The target was a PAS domain-containing protein from Oscillospiraceae.

Target sequence: MGDVTMLNQYFKSVIDQDTAPVVICNVNCTILYMNPSAIRRYKADLTGKNLKDCHNQHSNHMIDQVVAWFQQSTAHNIVYTYHKEKDQRDVYMVALRDDCGSLIGFYEKHEYRKAETMKIYDIGGNENA

Starting nanobody, numbered sequentially along the chain: QVKLEESGGGLVQAGGSLRLSCAASERTFISYATAWFRQAPGAEREFVAVISWTGALTYYADSVKGRFTISRDNAKVTVYLQMNNLKREDTAVYFCAVMERGWPYTDPEDALYWGQGTQVTVSS

Predicted starting complex, target first:
Amino acid sequence: MGDVTMLNQYFKSVIDQDTAPVVICNVNCTILYMNPSAIRRYKADLTGKNLKDCHNQHSNHMIDQVVAWFQQSTAHNIVYTYHKEKDQRDVYMVALRDDCGSLIGFYEKHEYRKAETMKIYDIGGNENA
Amino acid sequence: QVKLEESGGGLVQAGGSLRLSCAASERTFISYATAWFRQAPGAEREFVAVISWTGALTYYADSVKGRFTISRDNAKVTVYLQMNNLKREDTAVYFCAVMERGWPYTDPEDALYWGQGTQVTVSS
Repeated sequence: MGDVTMLNQYFKSVIDQDTAPVVICNVNCTILYMNPSAIRRYKADLTGKNLKDCHNQHSNHMIDQVVAWFQQSTAHNIVYTYHKEKDQRDVYMVALRDDCGSLIGFYEKHEYRKAETMKIYDIGGNENA
Repeated sequence: QVKLEESGGGLVQAGGSLRLSCAASERTFISYATAWFRQAPGAEREFVAVISWTGALTYYADSVKGRFTISRDNAKVTVYLQMNNLKREDTAVYFCAVMERGWPYTDPEDALYWGQGTQVTVSS
């Protein structure tokens, strides 16, 4: 048997190494998974809680509308939800689907737009001229 | 449009307790998270505690965790901050704020409305 468990470890590691928060929810807005960056950002592991406890009532109304929009078509897969100027951060809701295209959930995607400050290939090499 | 009014501040001995109240003029208050911030003389306003709109989630600054408890009574349109085991460094003007954006609501730039503040002074 091909090792689906091993491939799942690669996927989880990709998510866990992401420096941006990732919050995975099912269609009922239950938080299924938070990567380490999300746990730091939200100051707790909120897995098992409902995402609607994390937002005010106005935002929750919009979340329901986005989930409904995802359910209308398999072409409806990403919504830009928020910009935080102080952090230079953009936030999206992104549809998650099974192999048949049915909506199984969504995740919060965060993108930081500040200029990169790491040196290219900063692994301690000697850059002797 | 929402007017917030803090009360319950005053002078208290170190080790003592106070309970602050934040009462709102409009019932729309209960649709928002509410946070407490404080500002000592010469300092920036700093986060103290926050409670989600349902009351299901709370979060505290490390400096007050275990000593302060935030709660809400939506029937009275009021949020409370119970402050126990007060220390001299807790001396500040305490502000409540209605918060936007999302959990954990710790950034004062995300406040929609502020109260006028109530002074808490902790003496030796």

All structures and changes in binding described here came from computation, and none was measured.

The first variant substituted Y to P at position 32, in the binder's CDR1, and predicted affinity decreased sharply. The tyrosine had rested against target N56, but with proline the complex could not be modelled reliably. Proline removes the aromatic ring and restricts the backbone, either of which may have unsettled the loop. Y32 was kept.

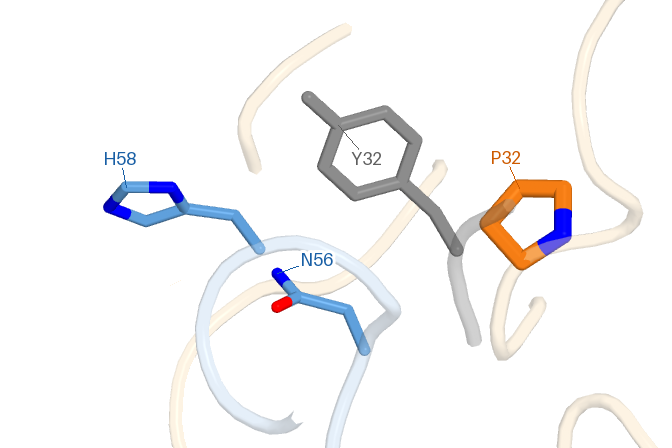
Y to P at binder position 32, with the old side chain in gray, the new one in orange, and target N56 and H58 in blue. Dashes in these pictures mark polar contacts in a single prediction; some don't hold up in repeat predictions, and the text doesn't count them.

Next door in CDR1, S to Y at position 31 left computed binding about the same. Tyrosine kept the backbone-to-backbone hydrogen bond with target Q57 and still lay against that residue, although serine's additional hydrogen bond disappeared, as did the contact between binder W53 and Q57. A backbone interaction can survive a change of side chain, which may explain the tolerance. The starting sequence remained the best design so far.

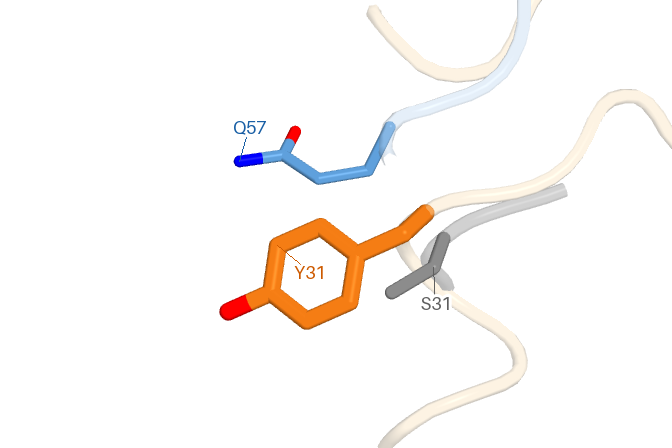
S to Y at binder position 31, beside target Q57.

In CDR2, T to S at position 54 was predicted to boost binding. Threonine had only grazed target D53, whereas serine formed a hydrogen bond to it. Binder A56 also settled against D53, while binder S31 lost its additional hydrogen bond to target Q57. Removing threonine's methyl group plausibly let the hydroxyl approach the carboxylate more closely. S54 was carried forward.

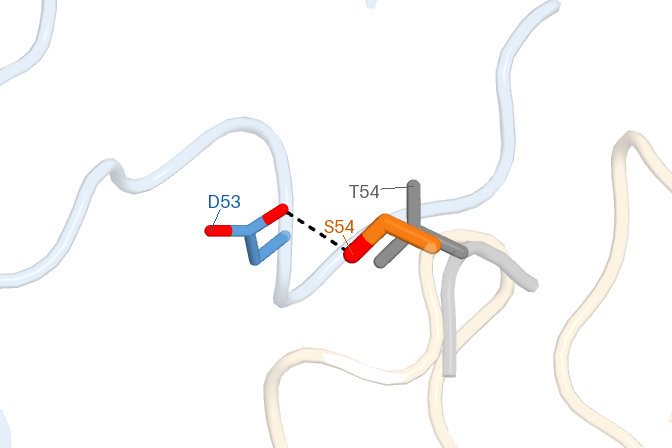
T to S at binder position 54, beside target D53.

With D to Y at position 110, in CDR3, computed binding went down. The aspartate had formed a salt bridge with target K84, and the neutral tyrosine merely leaned on that lysine. Binder W103 also lost its backbone hydrogen bond with target C54. New contacts from binder E100, R101 and E109 to target N56, S59 and K86, respectively, apparently did not compensate, and D110 stayed.

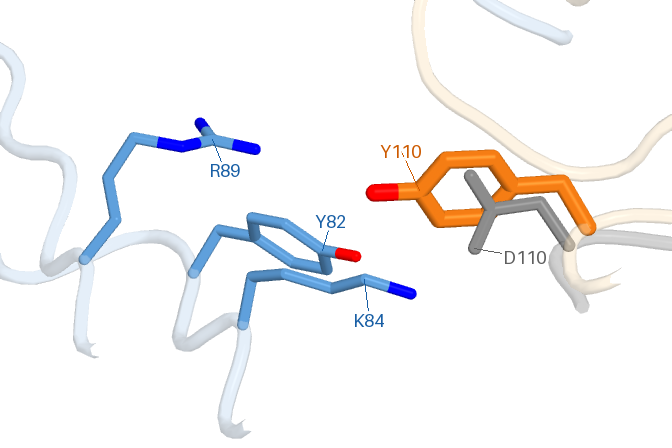
D to Y at binder position 110, with target Y82, K84 and R89.

Substituting S to R at position 54 decreased predicted affinity. A salt bridge to target D53 replaced serine's hydrogen bond, and binder S31 regained its bond to target Q57, so the contacts alone did not explain the decline. One possibility is that immobilizing a long, charged side chain and stripping away its water cost more than the ion pair returned. Serine was retained.

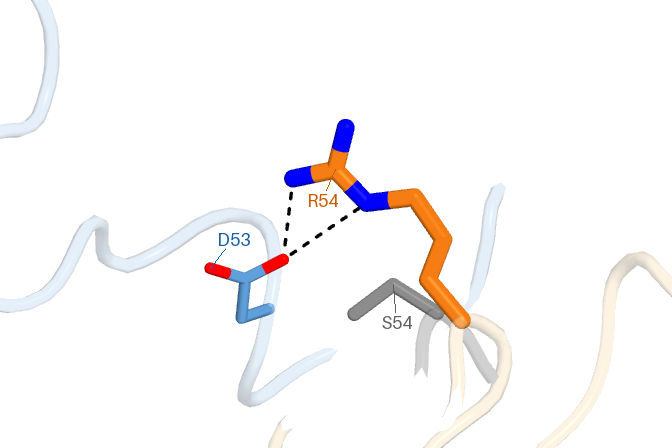
S to R at binder position 54, near target D53.

The next variant combined E to D at position 100 with Y to F at position 105, and this CDR3 pair was computed to be favorable. Either acid at position 100 only brushed target N56. Binder Y105 had hydrogen-bonded to the backbone of target C54, whereas F105 nestled against target C54 and H55. Elsewhere, binder W53 lost its hydrogen bond to the H55 backbone.

The clearer change in contacts lay at position 105, suggesting that a nonpolar ring suited this spot, but neither substitution was tested alone. Both entered the best design so far.

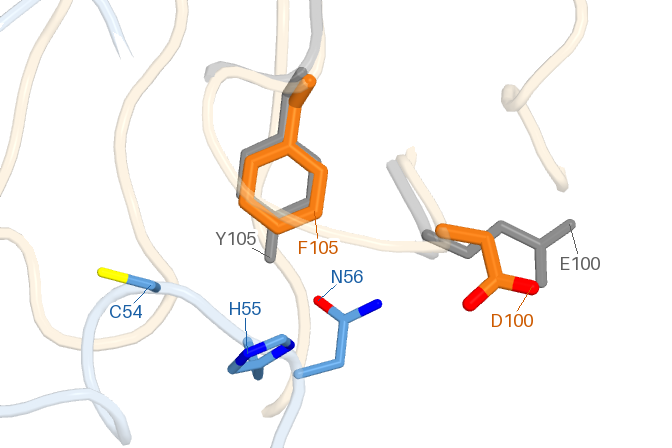
Y to F at binder position 105 and E to D at position 100, with target C54, H55 and N56.

When S to G at position 31 was paired with F to R at position 105, computed binding went down steeply. Glycine preserved the backbone bond to target Q57 but lost the packing against it. Arginine gave up the ring's contacts with target C54 and H55 and, although it hydrogen-bonded to target Y82, brought its positive charge close to target R41, K84 and R89.

Binder W103 also lost its hydrogen bonds to the backbones of target Y42 and C54, and binder L57 parted from C54. New contacts from binder W53 to target D53 and from binder E109 to target K86 were evidently not enough. Charge repulsion was a likely cause, though the glycine may have contributed. Neither substitution was kept.

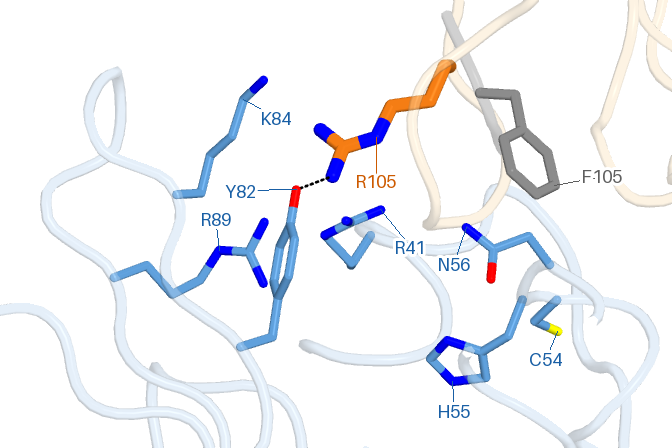
F to R at binder position 105, among target R41, C54, H55, N56, Y82, K84 and R89.

G to S at position 102 made no appreciable difference to predicted affinity. This CDR3 glycine had scarcely reached target C54 and H55, while serine sat against H55. There seemed to be room for a small side chain but little to gain from it, so G102 remained.

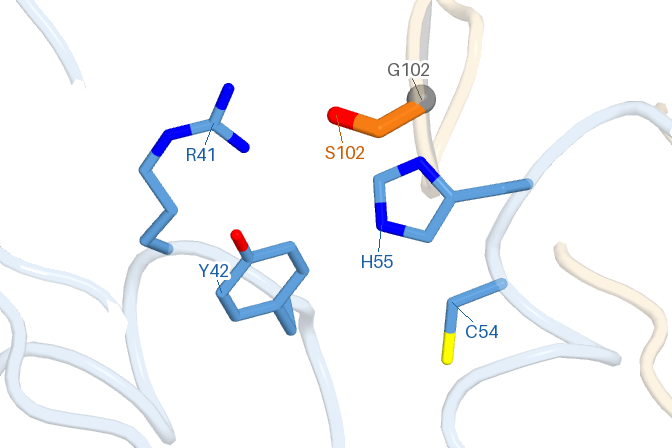
G to S at binder position 102, with target R41, Y42, C54 and H55.

Back in CDR2, S to T at position 52 was predicted to diminish binding. Both residues made only glancing contact with target D53. Binder W53 even recovered its hydrogen bond to the backbone of target H55, and binder F105 reached target N56. Threonine's branched side chain may have fitted the loop less well, but the contacts offered no clear explanation. The variant was dropped.

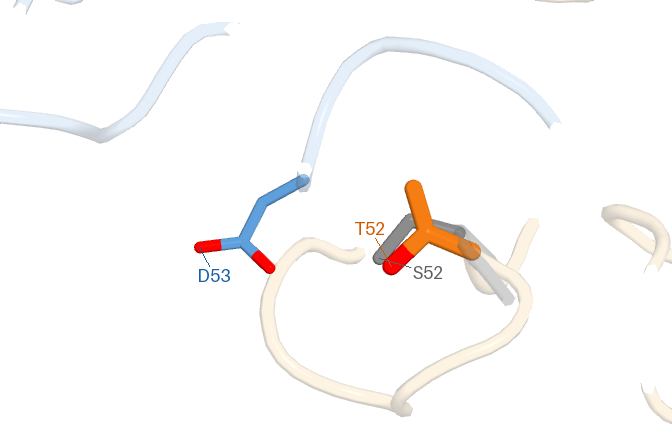
S to T at binder position 52, near target D53.

S to D at position 52 was computed to be strongly unfavorable. In place of a neutral serine at the edge of target D53, the binder now held a carboxylate close to that acid. Binder S54 lost its hydrogen bond to D53, and binder A56 lost contact with it too, consistent with repulsion disturbing this stretch of CDR2. S52 was kept.

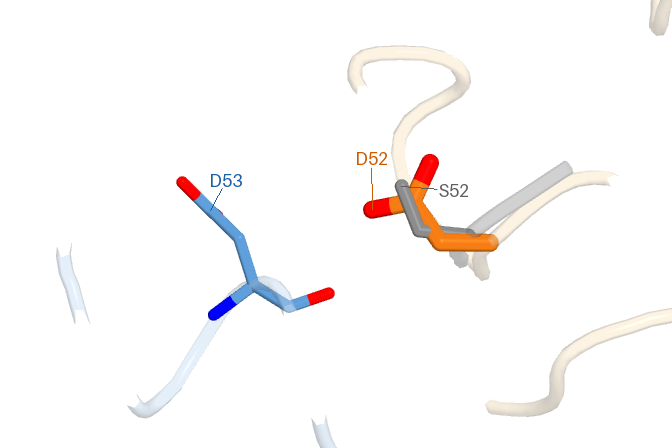
S to D at binder position 52, near target D53.

A substitution of P to Q at position 104, in CDR3, caused a large decrease in predicted affinity. Proline had pressed against target K43, whereas glutamine only skimmed target R41. Its binder neighbors were affected too: W103 lost its hydrogen bond to the backbone of target Y42, and F105 came away from target C54, although D100 gained a backbone hydrogen bond to target N56. The rigid proline probably helped position the aromatic residues on either side, and it stayed.

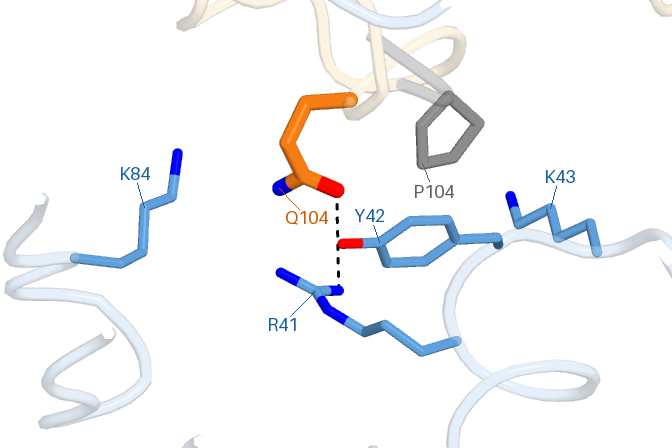
P to Q at binder position 104, with target R41, Y42, K43 and K84.

For S to K at position 54, computed binding went down. Lysine hardly engaged target D53, so serine's hydrogen bond went unreplaced there, although binder S31 again recovered its bond to target Q57. Together with the threonine and arginine results, this suggested that a small, well-placed hydroxyl mattered more here than an opposite charge. The best design so far kept S54.

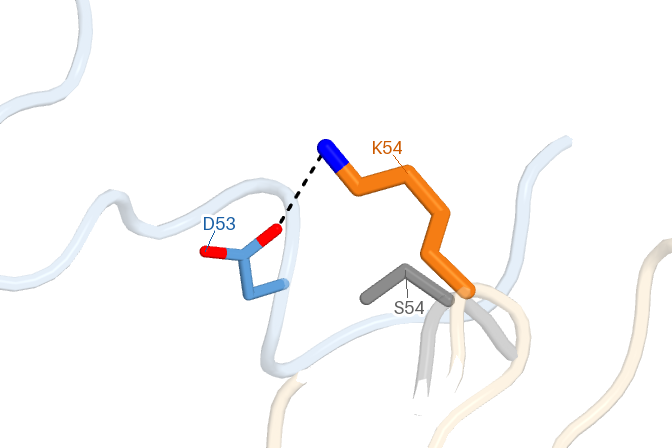
S to K at binder position 54, beside target D53.

R to G at position 101, in CDR3, increased predicted affinity. Arginine had lain against target Y82, while glycine made only faint contact with target H55, N56 and Y82. No new interaction accounted for the gain. Glycine may have eased the loop's conformation, or it may have helped to remove a positive charge near the target's basic residues. G101 was carried forward.

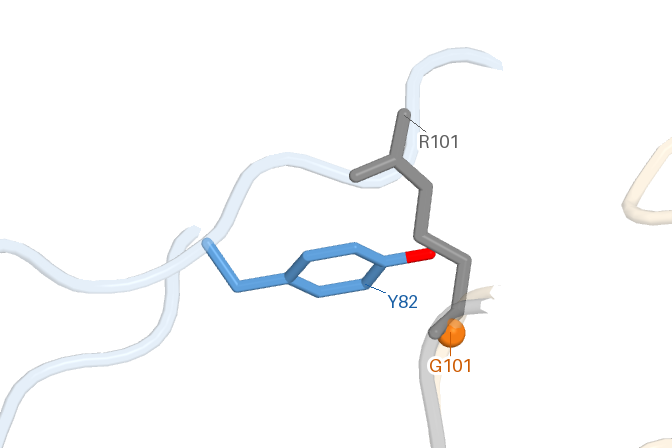
R to G at binder position 101, beside target Y82.

With S to A at position 52, computed binding was essentially unchanged. Alanine, like serine, lay just within reach of target D53. The hydroxyl therefore seemed dispensable at this position, provided the side chain stayed small and neutral. The substitution was not adopted.

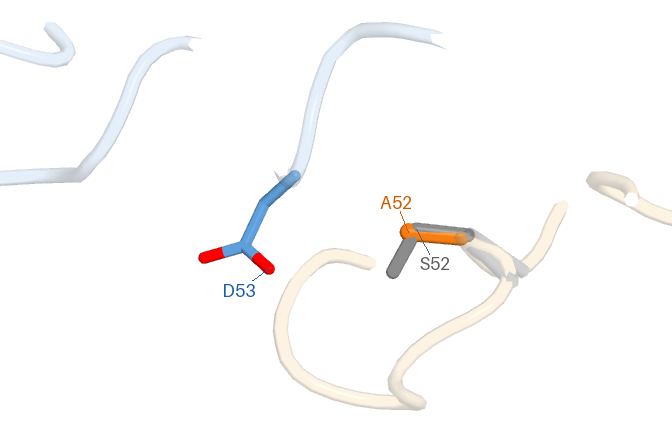
S to A at binder position 52, near target D53.

Another variant joined L to M at position 57 with G to R at position 101, and the combination was predicted to diminish binding. In CDR2, methionine kept leucine's contacts with target L46, D53 and C54 and extended to target K49. The restored arginine again lay against target Y82, which glycine had hardly touched. Undoing the earlier favorable substitution could have accounted for the decline, leaving methionine's own effect uncertain. L57 and G101 were retained.

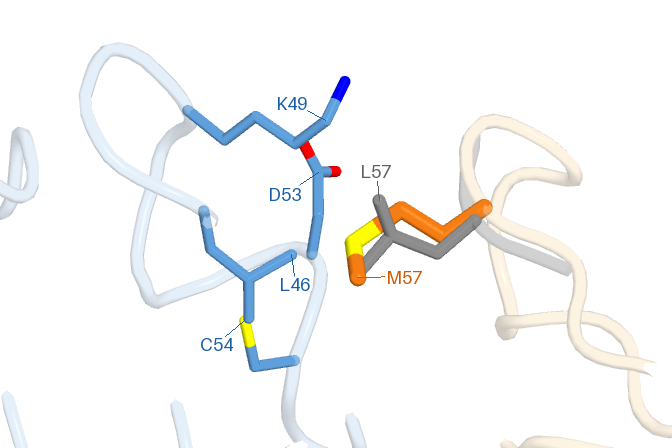
L to M at binder position 57, with target L46, K49, D53 and C54.

S to D at position 52 was then tried in the design containing G101, and predicted affinity decreased. Unlike serine, the aspartate pressed against target D53, again bringing like charges together. This time binder S54 and A56 kept their contacts with D53, which may be why the penalty was smaller than before. Serine stayed.

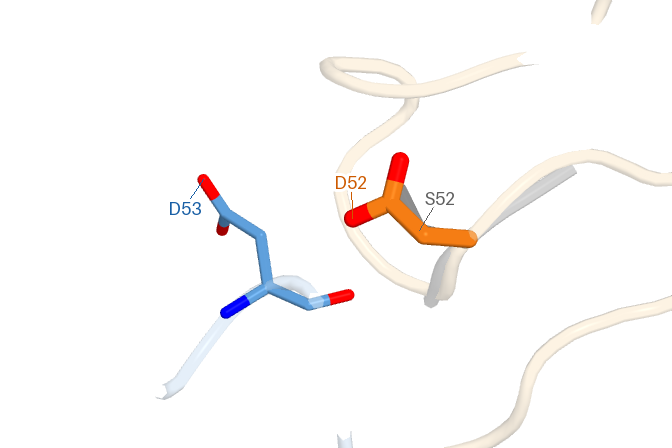
S to D at binder position 52, shown with target D53.

The best design overall carried T to S at position 54, E to D at position 100, R to G at position 101 and Y to F at position 105. Its computed binding was far better than that of the starting nanobody, and its interface was predicted with confidence.

Final sequence: QVKLEESGGGLVQAGGSLRLSCAASERTFISYATAWFRQAPGAEREFVAVISWSGALTYYADSVKGRFTISRDNAKVTVYLQMNNLKREDTAVYFCAVMDGGWPFTDPEDALYWGQGTQVTVSS

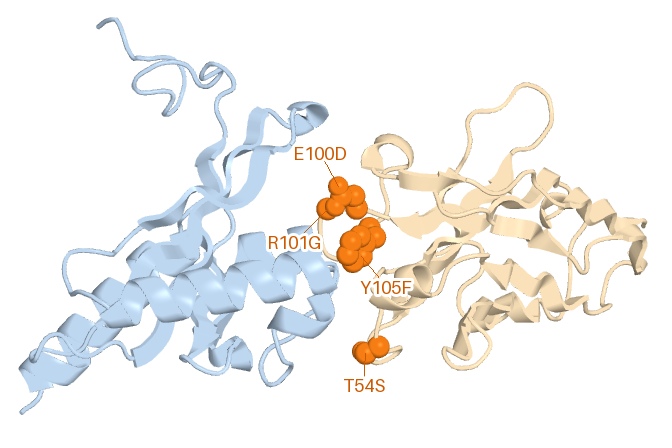
The whole final complex, with the target in pale blue, the binder in pale orange, and side chains that differ from the start as orange spheres.

The predictions favored a binder whose CDR loops all converged on the target segment from K52 to Q57. In CDR1, S31 held target Q57 through its backbone and tolerated tyrosine, while Y32 rested on target N56, which also hydrogen-bonded to the backbones of binder A33 and M99. In CDR2, W53 bonded to the backbone of target K52, L57 provided a nonpolar contact with target L46, D53 and C54, and Y59 met target K43. Around target D53, small neutral binder residues fared best: serine at position 54 for its hydrogen bond, and serine or alanine at position 52.

In CDR3, the predictions favored glycine at position 101 and a rigid P104 between the aromatic W103 and F105, a stretch that covered target Y42, K43, C54 and N56. The gain with F105 was seen only together with D100. Binder D107 and D110 supplied negative charge to the target's K84 and K86 patch, though only D110 was tested by substitution.

The predictions disfavored proline at binder position 32, an acidic or branched residue at 52, long basic residues at 54, and loss of P104 or D110. Arginine was also unfavorable at 101, and probably at 105. Added contacts did not reliably improve computed binding, which appeared to depend more on side chains suiting both the shape of the loop and the nearby charge of the target.